# Side-chain substitutions in a minibinder for a DjlA domain protein

The starting design is a helical minibinder of 83 residues with no reliably predicted way of sitting on its target, a co-chaperone DjlA N-terminal domain-containing protein from Colwelliaceae. All structures and changes in binding described here are computed, not measured.

Target sequence: MFDKISAFLTSIQQGDDSAIEETITIELACTVLLCEVIRADGLMNHQEQTQLSKLVKEKFSLDETSADSLINQAIELCEHANDFHRFTSIVNHHYQPEDKIKIIALLWQLANADDHIDAIEEHTIRRIADLLHLRHSEYISAKSTVISKP

Starting sequence: PSERERRRMEMEDRLEELEEDVFEFIEYSDNDEQIEEVIRMLRRHVKKYPRNHALRFILMMSEVRWRAKKRRQRARGGGHHHN

A model of the two together, with the target as the first chain:
């Protein structure tokens, strides 16, 4: 195992592969999408920050410190990037529709952290679902798992 | 997708495999010096490619996992204090 890891890292150091300069994990891409929903109207409130930490810890099986570091990286990306396409492309590459529905459900859980969903947040979730190529029925399915509707 | 996007996706997949290999190595290896060397190599690569967030994530989690493993090993050694 050590030789495999060492050989890979050495090959990166010696190569001119421009793809290595800026690569994002699936965990980070998902966390950026979560951050974008709650940043849609500006700053995160404490309830949203607490819920974000909880959801990230649960989804990726992280301890508190690791989740906080991942979230801080995601916030940094949100502040410097205005293009969701890269992050949704990573999600589309790694996940099947069933997984994407779960991601949309997480976005709704986050938006509903204080039992109030801002219209800007709802618009952002719908835009993300469109970029993930979810059908309307799949989007509604994800929303309905979180938001009770009469 | 463009050839540039395809190469980026391929690198993402390769770094995901690296992530799995590194975490498994830290968990199951009994060679502390090799674990430390992997972490040093990751630090050098993160320094060279600071915008590679996959490498930053792998390093962060490697340090957390290694610290936690060292605590477990110390607790077990200390936990055999009989008296």
């Amino acid at each position: 195992m050590f030789d495999k890891i060492s050989a890979f890292l050495t090959s990166i150091q010696q190569g001119d592969d421009s793809a290595i300069e800026e690569t994002i994990t699936i965990e980070l891409a998902c966390t950026v999408l979560l951050c974008e929903v709650i940043r849609a109207d500006g700053l995160m409130n404490h309830q949203e920050q607490t819920q974000l930490s909880k959801l990230v810890k649960e989804k990726f099986s992280l301890d508190e410190t690791s989740a906080d570091s991942l979230i801080n990286q995601a916030i940094e990306l949100c502040e410097h990037a205005n293009d969701f396409h890269r992050f949704t492309s990573i999600v589309n590459h790694h996940y099947q529709p069933e997984d994407k529905i779960k991601i949309i459900a997480l976005l709704w859980q986050l938006a509903n952290a204080d039992d109030h969903i801002d219209a800007i947040e709802e618009h952002t979730i719908r835009r993300i679902a469109d970029l993930l190529h979810l059908r309307h029925s799949e989007y509604i399915s994800a929303k309905s798992t979180v938001i009770s509707k009469p | 997708p463009s050839e540039r996007e395809r190469r980026r996706m391929e690198m993402e997949d390769r770094l995901e495999e690296l992530e799995e290999d590194v975490f498994e190595f830290i968990e199951y290896s009994d060679n502390d010096e090799q674990i430390e060397e992997v972490i040093r190599m990751l630090r050098r690569h993160v320094k060279k490619y600071p915008r590679n967030h996959a490498l930053r994530f792998i390093l962060m989690m490697s340090e957390v996992r290694w610290r936690a493993k060292k605590r477990r090993q110390r607790a077990r050694g200390g936990g055999h204090h009989h008296n």

Every substitution is in the binder. Each variant is made from the working design, meaning the best so far, and compared with it.

## Tryptophan in place of Tyr49

Q: Does tryptophan at this loop position favor binding or disfavor it?

A: Neither, the prediction suggests. With either ring the binder has no dependable placement, so there are no contacts to compare. Tyr49 stays.

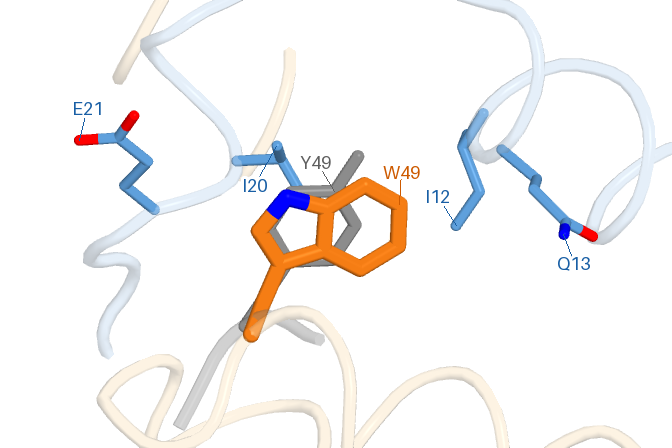
Tryptophan (orange) in place of Tyr49 (gray), with target residues Ile12, Gln13, Ile20 and Glu21 (blue). Only one of the repeated predictions is pictured each time, with dashes for its possible hydrogen bonds; the description keeps to bonds found in a majority of the models.

## Lysine in place of Glu24

Q: True or false: the Lys24 variant would outperform the working design.

A: False, the two are predicted to tie. Reversing this charge in the first helix leaves the binder's placement unresolved, and Glu24 stays.

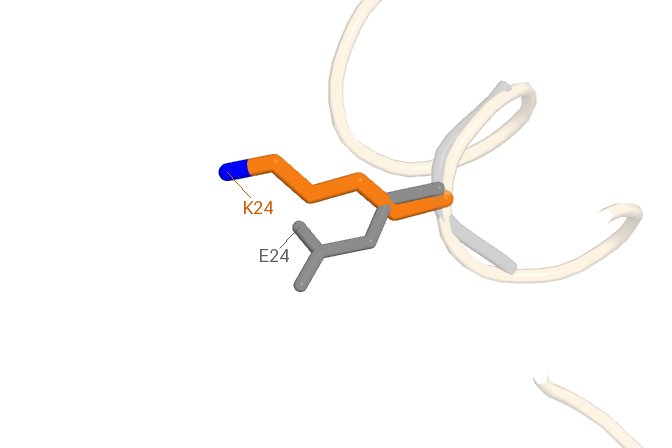
Lysine in place of Glu24, with the old binder overlaid on the new pose and no target residue near enough to draw.

## Valine in place of Arg8

Q: True or false: the Val8 variant binds less tightly than the working design.

A: False; it is predicted to bind more tightly. The binder now takes a definite position, with Val8, in its first helix, against the target's Ala19 and Glu22. A compact nonpolar group probably fits here more easily than long, charged arginine. Val8 is carried forward.

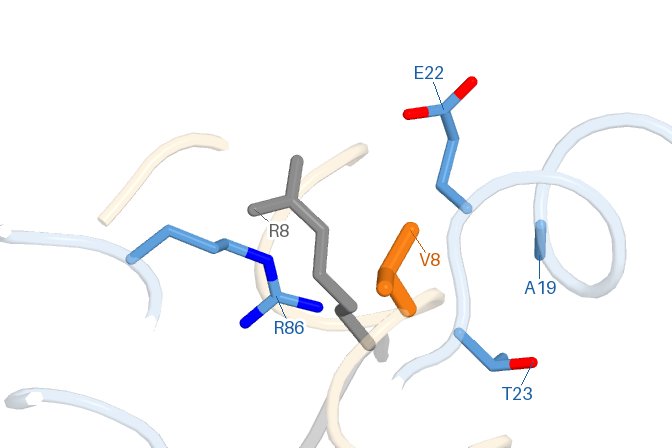
Valine in place of Arg8, with target Ala19, Glu22, Thr23 and Arg86.

## Isoleucine in place of His53

Q: What's the verdict on isoleucine here in the third helix?

A: Unfavorable: weaker predicted binding. His53 rests against the target's Leu28 and Leu77 and hydrogen-bonds to its Gln73. With isoleucine, the binder's placement becomes uncertain. The site seems to need the ring's combination of packing and polarity, so His53 stays.

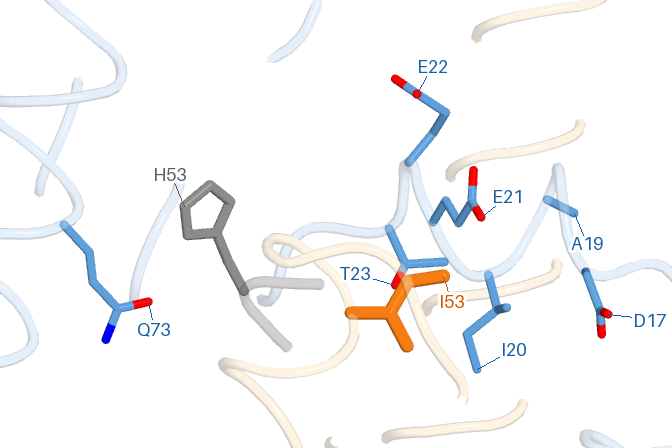
Isoleucine in place of His53, overlaid on the earlier pose, with target residues including Ile20, Thr23 and Gln73.

## Lysine in place of Asn52

Q: Which tag fits the Lys52 variant: better, worse or tie?

A: Worse, by a large predicted margin. From the binder's loop, Asn52 touches target Ile20 and hydrogen-bonds to that residue's backbone and to target Thr23. Lysine is probably too long for these close bonds, and no convincing complex remains. It is not kept.

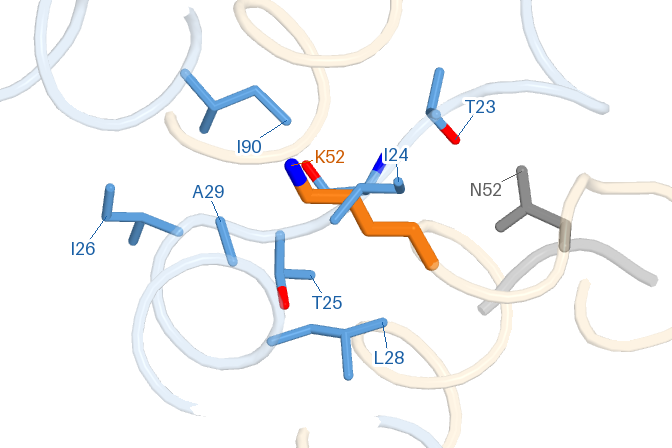
Lysine in place of Asn52, overlaid on the earlier pose, with target residues including Thr23, Ile24 and Thr25.

## Lysine in place of Arg51

Q: Does lysine at this neighboring loop position favor binding or disfavor it?

A: Neither, as modelled. Arg51 only grazes target Glu21, and lysine makes no lasting contact, so the side chain seems to contribute little. Binder Asn52 loses its packing against target Ile20 without evident cost. Arg51 stays.

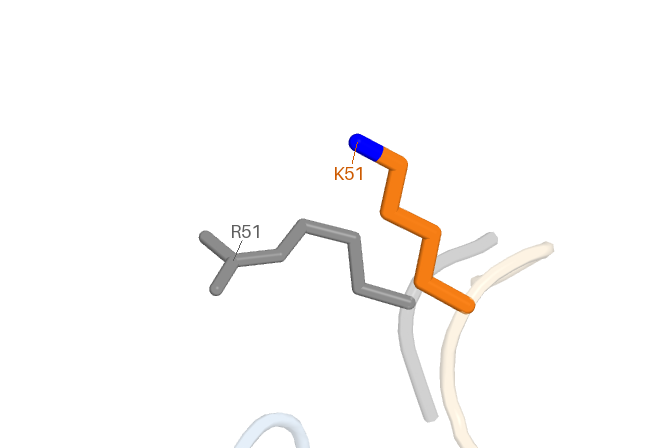
Lysine in place of Arg51, with no target residue close enough to show.

## Lysine in place of Glu19

Q: True or false: the Lys19 variant would outperform the working design.

A: True, it is expected to bind better. Glu19, in the first helix, sits near the target's Glu27, where the negative charges should repel. Lysine lies against that glutamate and forms a salt bridge, which plausibly explains the gain.

Other contacts shift too. Binder Glu16 trades a hydrogen bond to target His94 for packing and a backbone bond at target Ile26, though it nears the negative Glu27 itself. Binder Met60 leaves target Ser69. Lys19 joins Val8 in the working design.

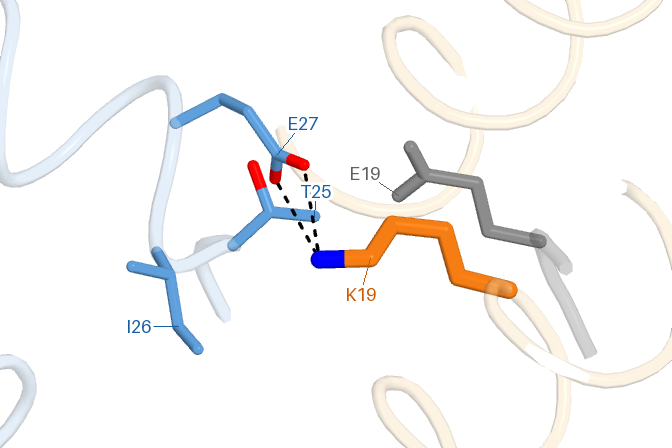
Lysine in place of Glu19, with target Thr25, Ile26 and Glu27.

## Asparagine in place of Ala54

Q: True or false: the Asn54 variant binds less tightly than the working design.

A: True, its predicted binding is weaker. Ala54, in the third helix, nestles against target Thr23 and Ile24, bonding backbone to backbone with Thr23. Asparagine hydrogen-bonds to both and reaches target Thr25, but the backbone pairing disappears, as does binder His53's contact with target Ile24. The added bulk may disturb a close fit. Ala54 stays.

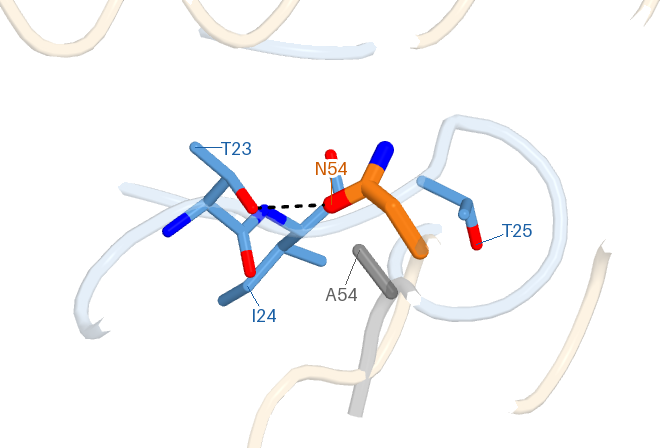
Asparagine in place of Ala54, with target Thr23, Ile24 and Thr25.

## Serine in place of Glu17

Q: What's the verdict on serine here in the first helix?

A: Indifferent: no real change in predicted binding. Glu17 forms a salt bridge with target Lys4, while serine finds no regular partner. Water competes for charged groups, which may make this bridge worth little. Glu17 stays.

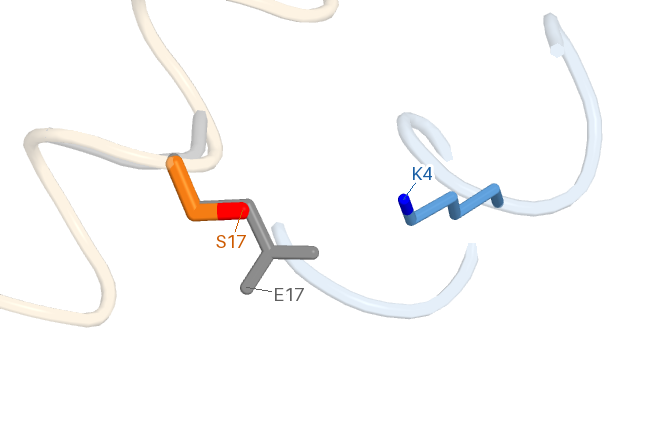
Serine in place of Glu17, with target Lys4.

## Tyrosine in place of Met11

Q: Is the Tyr11 variant better, worse or tied?

A: Worse, by prediction. Met11, in the first helix, touches target Ile20 and Thr23, whereas tyrosine keeps only Ile20. Binder Glu12 also loses its hydrogen bond to the target's Ile24 backbone and its salt bridge with target Arg86. The rigid ring seems to fit less well than flexible methionine, despite new contacts elsewhere. Met11 stays.

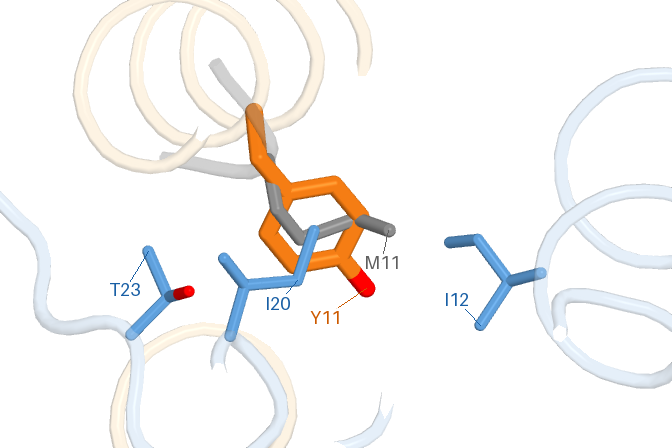
Tyrosine in place of Met11, with target Ile12, Ile20 and Thr23.

## Aspartate in place of Leu55

Q: Does aspartate here in the third helix favor binding or disfavor it?

A: It strongly disfavors predicted binding. Leu55 lies against target Ile20, and with aspartate the binder can no longer be placed reliably. Burying a charge against that hydrophobic side chain is probably costly. Leu55 stays.

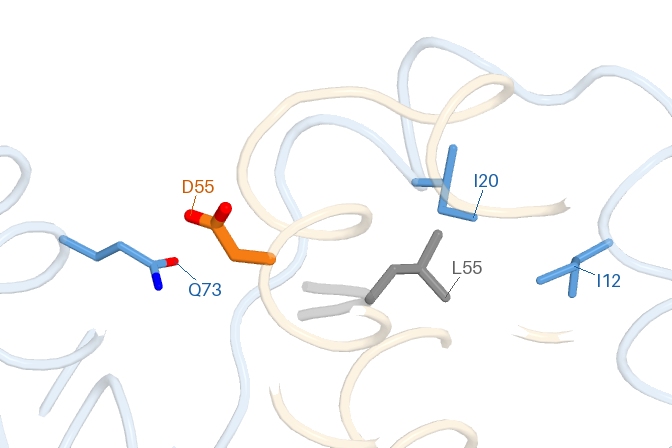
Aspartate in place of Leu55, overlaid on the earlier pose, with target Ile12, Ile20 and Gln73.

## Serine in place of Asn52

Q: True or false: the Ser52 variant would outperform the working design.

A: True, and the predicted gain is large. Serine keeps asparagine's contacts with target Ile20 and Thr23, hydrogen bonds included. In addition, binder Arg51 now lies against target Glu21 and bonds to it through its own backbone, while binder His53 pairs backbones with target Thr23. A shorter polar side chain apparently lets the loop settle closer, which also fits lysine's poor showing here. Ser52 is carried forward.

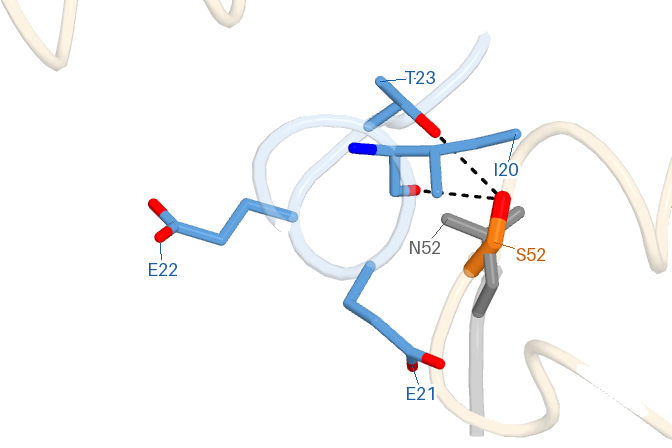
Serine in place of Asn52, with target Ile20, Glu21, Glu22 and Thr23.

## Glutamate in place of Leu15

Q: True or false: the Glu15 variant binds less tightly than the working design.

A: True, as computed. Leu15, in the first helix, contacts target Phe8 and Thr23. Glutamate adds a hydrogen bond to Thr23 but gives up Phe8, and binder His53 loses its backbone bond to Thr23. The polar contact probably cannot repay these losses. Leu15 stays.

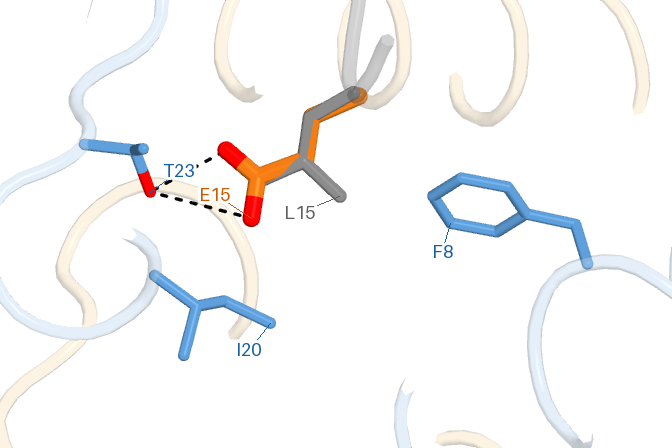
Glutamate in place of Leu15, with target Phe8, Ile20 and Thr23.

## Leucine in place of Arg14

Q: What's the verdict on leucine at this adjacent helix position?

A: Indifferent: predicted binding is about equal. Both side chains lean on target Phe8, suggesting that arginine's hydrocarbon stem serves as well as leucine. Arg14 stays.

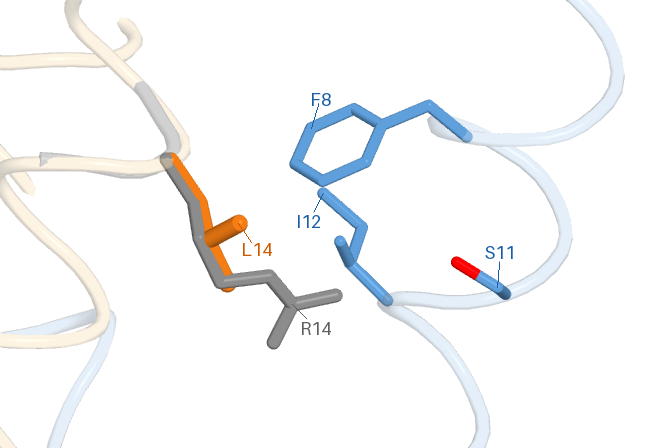
Leucine in place of Arg14, with target Phe8, Ser11 and Ile12.

## Tyrosine in place of Val8

Q: Which tag fits the Tyr8 variant: better, worse or tie?

A: Worse, as modelled. Tyrosine keeps valine's contacts with target Ala19 and Glu22 and hydrogen-bonds to the latter, but loses target Thr23. Although binder Met11 and Tyr49 gain contacts, binder Glu12 loses its bonds to target Ile24 and Arg86, and binder Arg51 its bond to target Glu21. Like arginine, tyrosine appears too large here. Val8 stays.

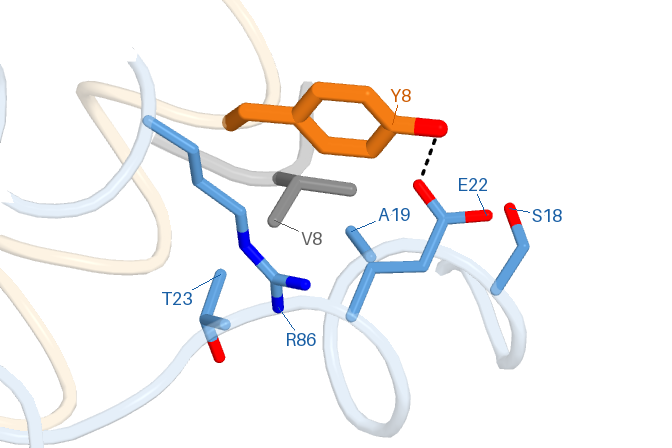
Tyrosine in place of Val8, with target Ser18, Ala19, Glu22, Thr23 and Arg86.

## Tyrosine in place of Met61

Q: Does tyrosine here in the third helix favor binding or disfavor it?

A: Neither, by prediction. Both residues touch target Leu62. Tyrosine adds a hydrogen bond to the target's Phe60 backbone, which may merely replace one with water. Met61 stays.

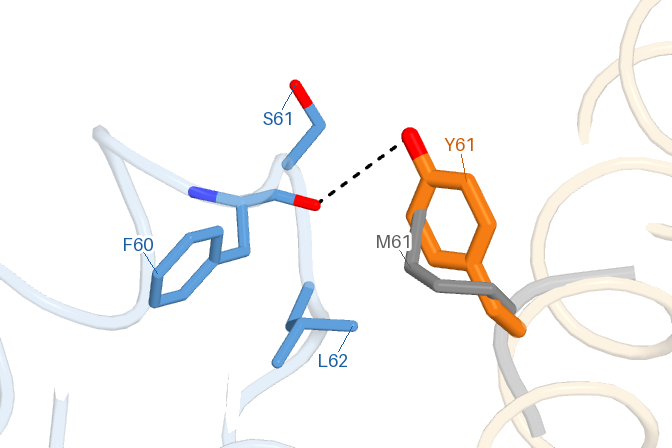
Tyrosine in place of Met61, with target Phe60, Ser61 and Leu62.

## Isoleucine in place of Leu42

Q: True or false: the Ile42 variant would outperform the working design.

A: False, a tie is predicted. Leu42, in the second helix, sits against target Leu9, which isoleucine only brushes. Binder Leu18 and Met41 also cover that leucine, perhaps cushioning the change. Leu42 stays.

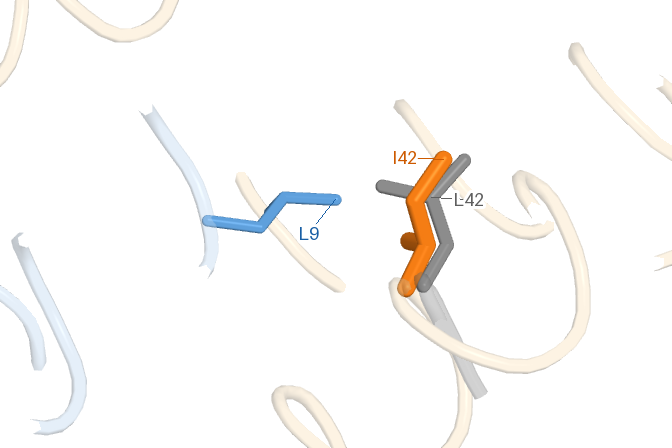
Isoleucine in place of Leu42, with target Leu9.

## What this target wants from a binder

The best design overall has valine in place of Arg8, lysine in place of Glu19 and serine in place of Asn52. It is predicted to bind far better than the start, through a confidently modelled interface.

Final sequence: PSERERRVMEMEDRLEELKEDVFEFIEYSDNDEQIEEVIRMLRRHVKKYPRSHALRFILMMSEVRWRAKKRRQRARGGGHHHN

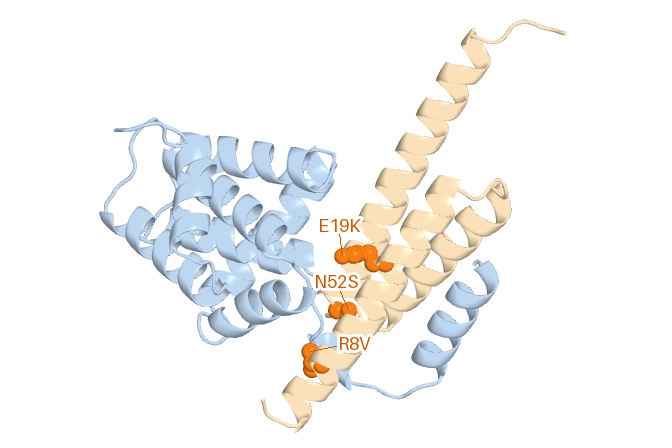
The whole final complex, with the target pale blue, the binder pale orange and the substituted Val8, Lys19 and Ser52 as orange spheres.

The predictions favor a close fit along the target's stretch from Ala19 to Ile24. On the binder, that means compact nonpolar Val8, small polar Ser52 and tiny Ala54, with hydrophobic packing from Met11, Leu15 and Leu55. They also favor His53, which can both pack and hydrogen-bond, and a positive charge at position 19 facing target Glu27. Binder Leu18, Val22, Phe25 and Val38 cover the target's hydrophobic N-terminal helix, though no variant tests them.

The substitutions tried at binder positions 14, 17, 42, 51 and 61 make little predicted difference, while those at 24 and 49 say little because the binder had no settled placement. The predictions argue against bulky replacements at 8, 11, 52 and 54, a purely aliphatic residue at 53, and negative charge at 15, 19 or 55. Above all, they disfavor adding a side-chain hydrogen bond at the expense of close packing and bonds to the target's backbone.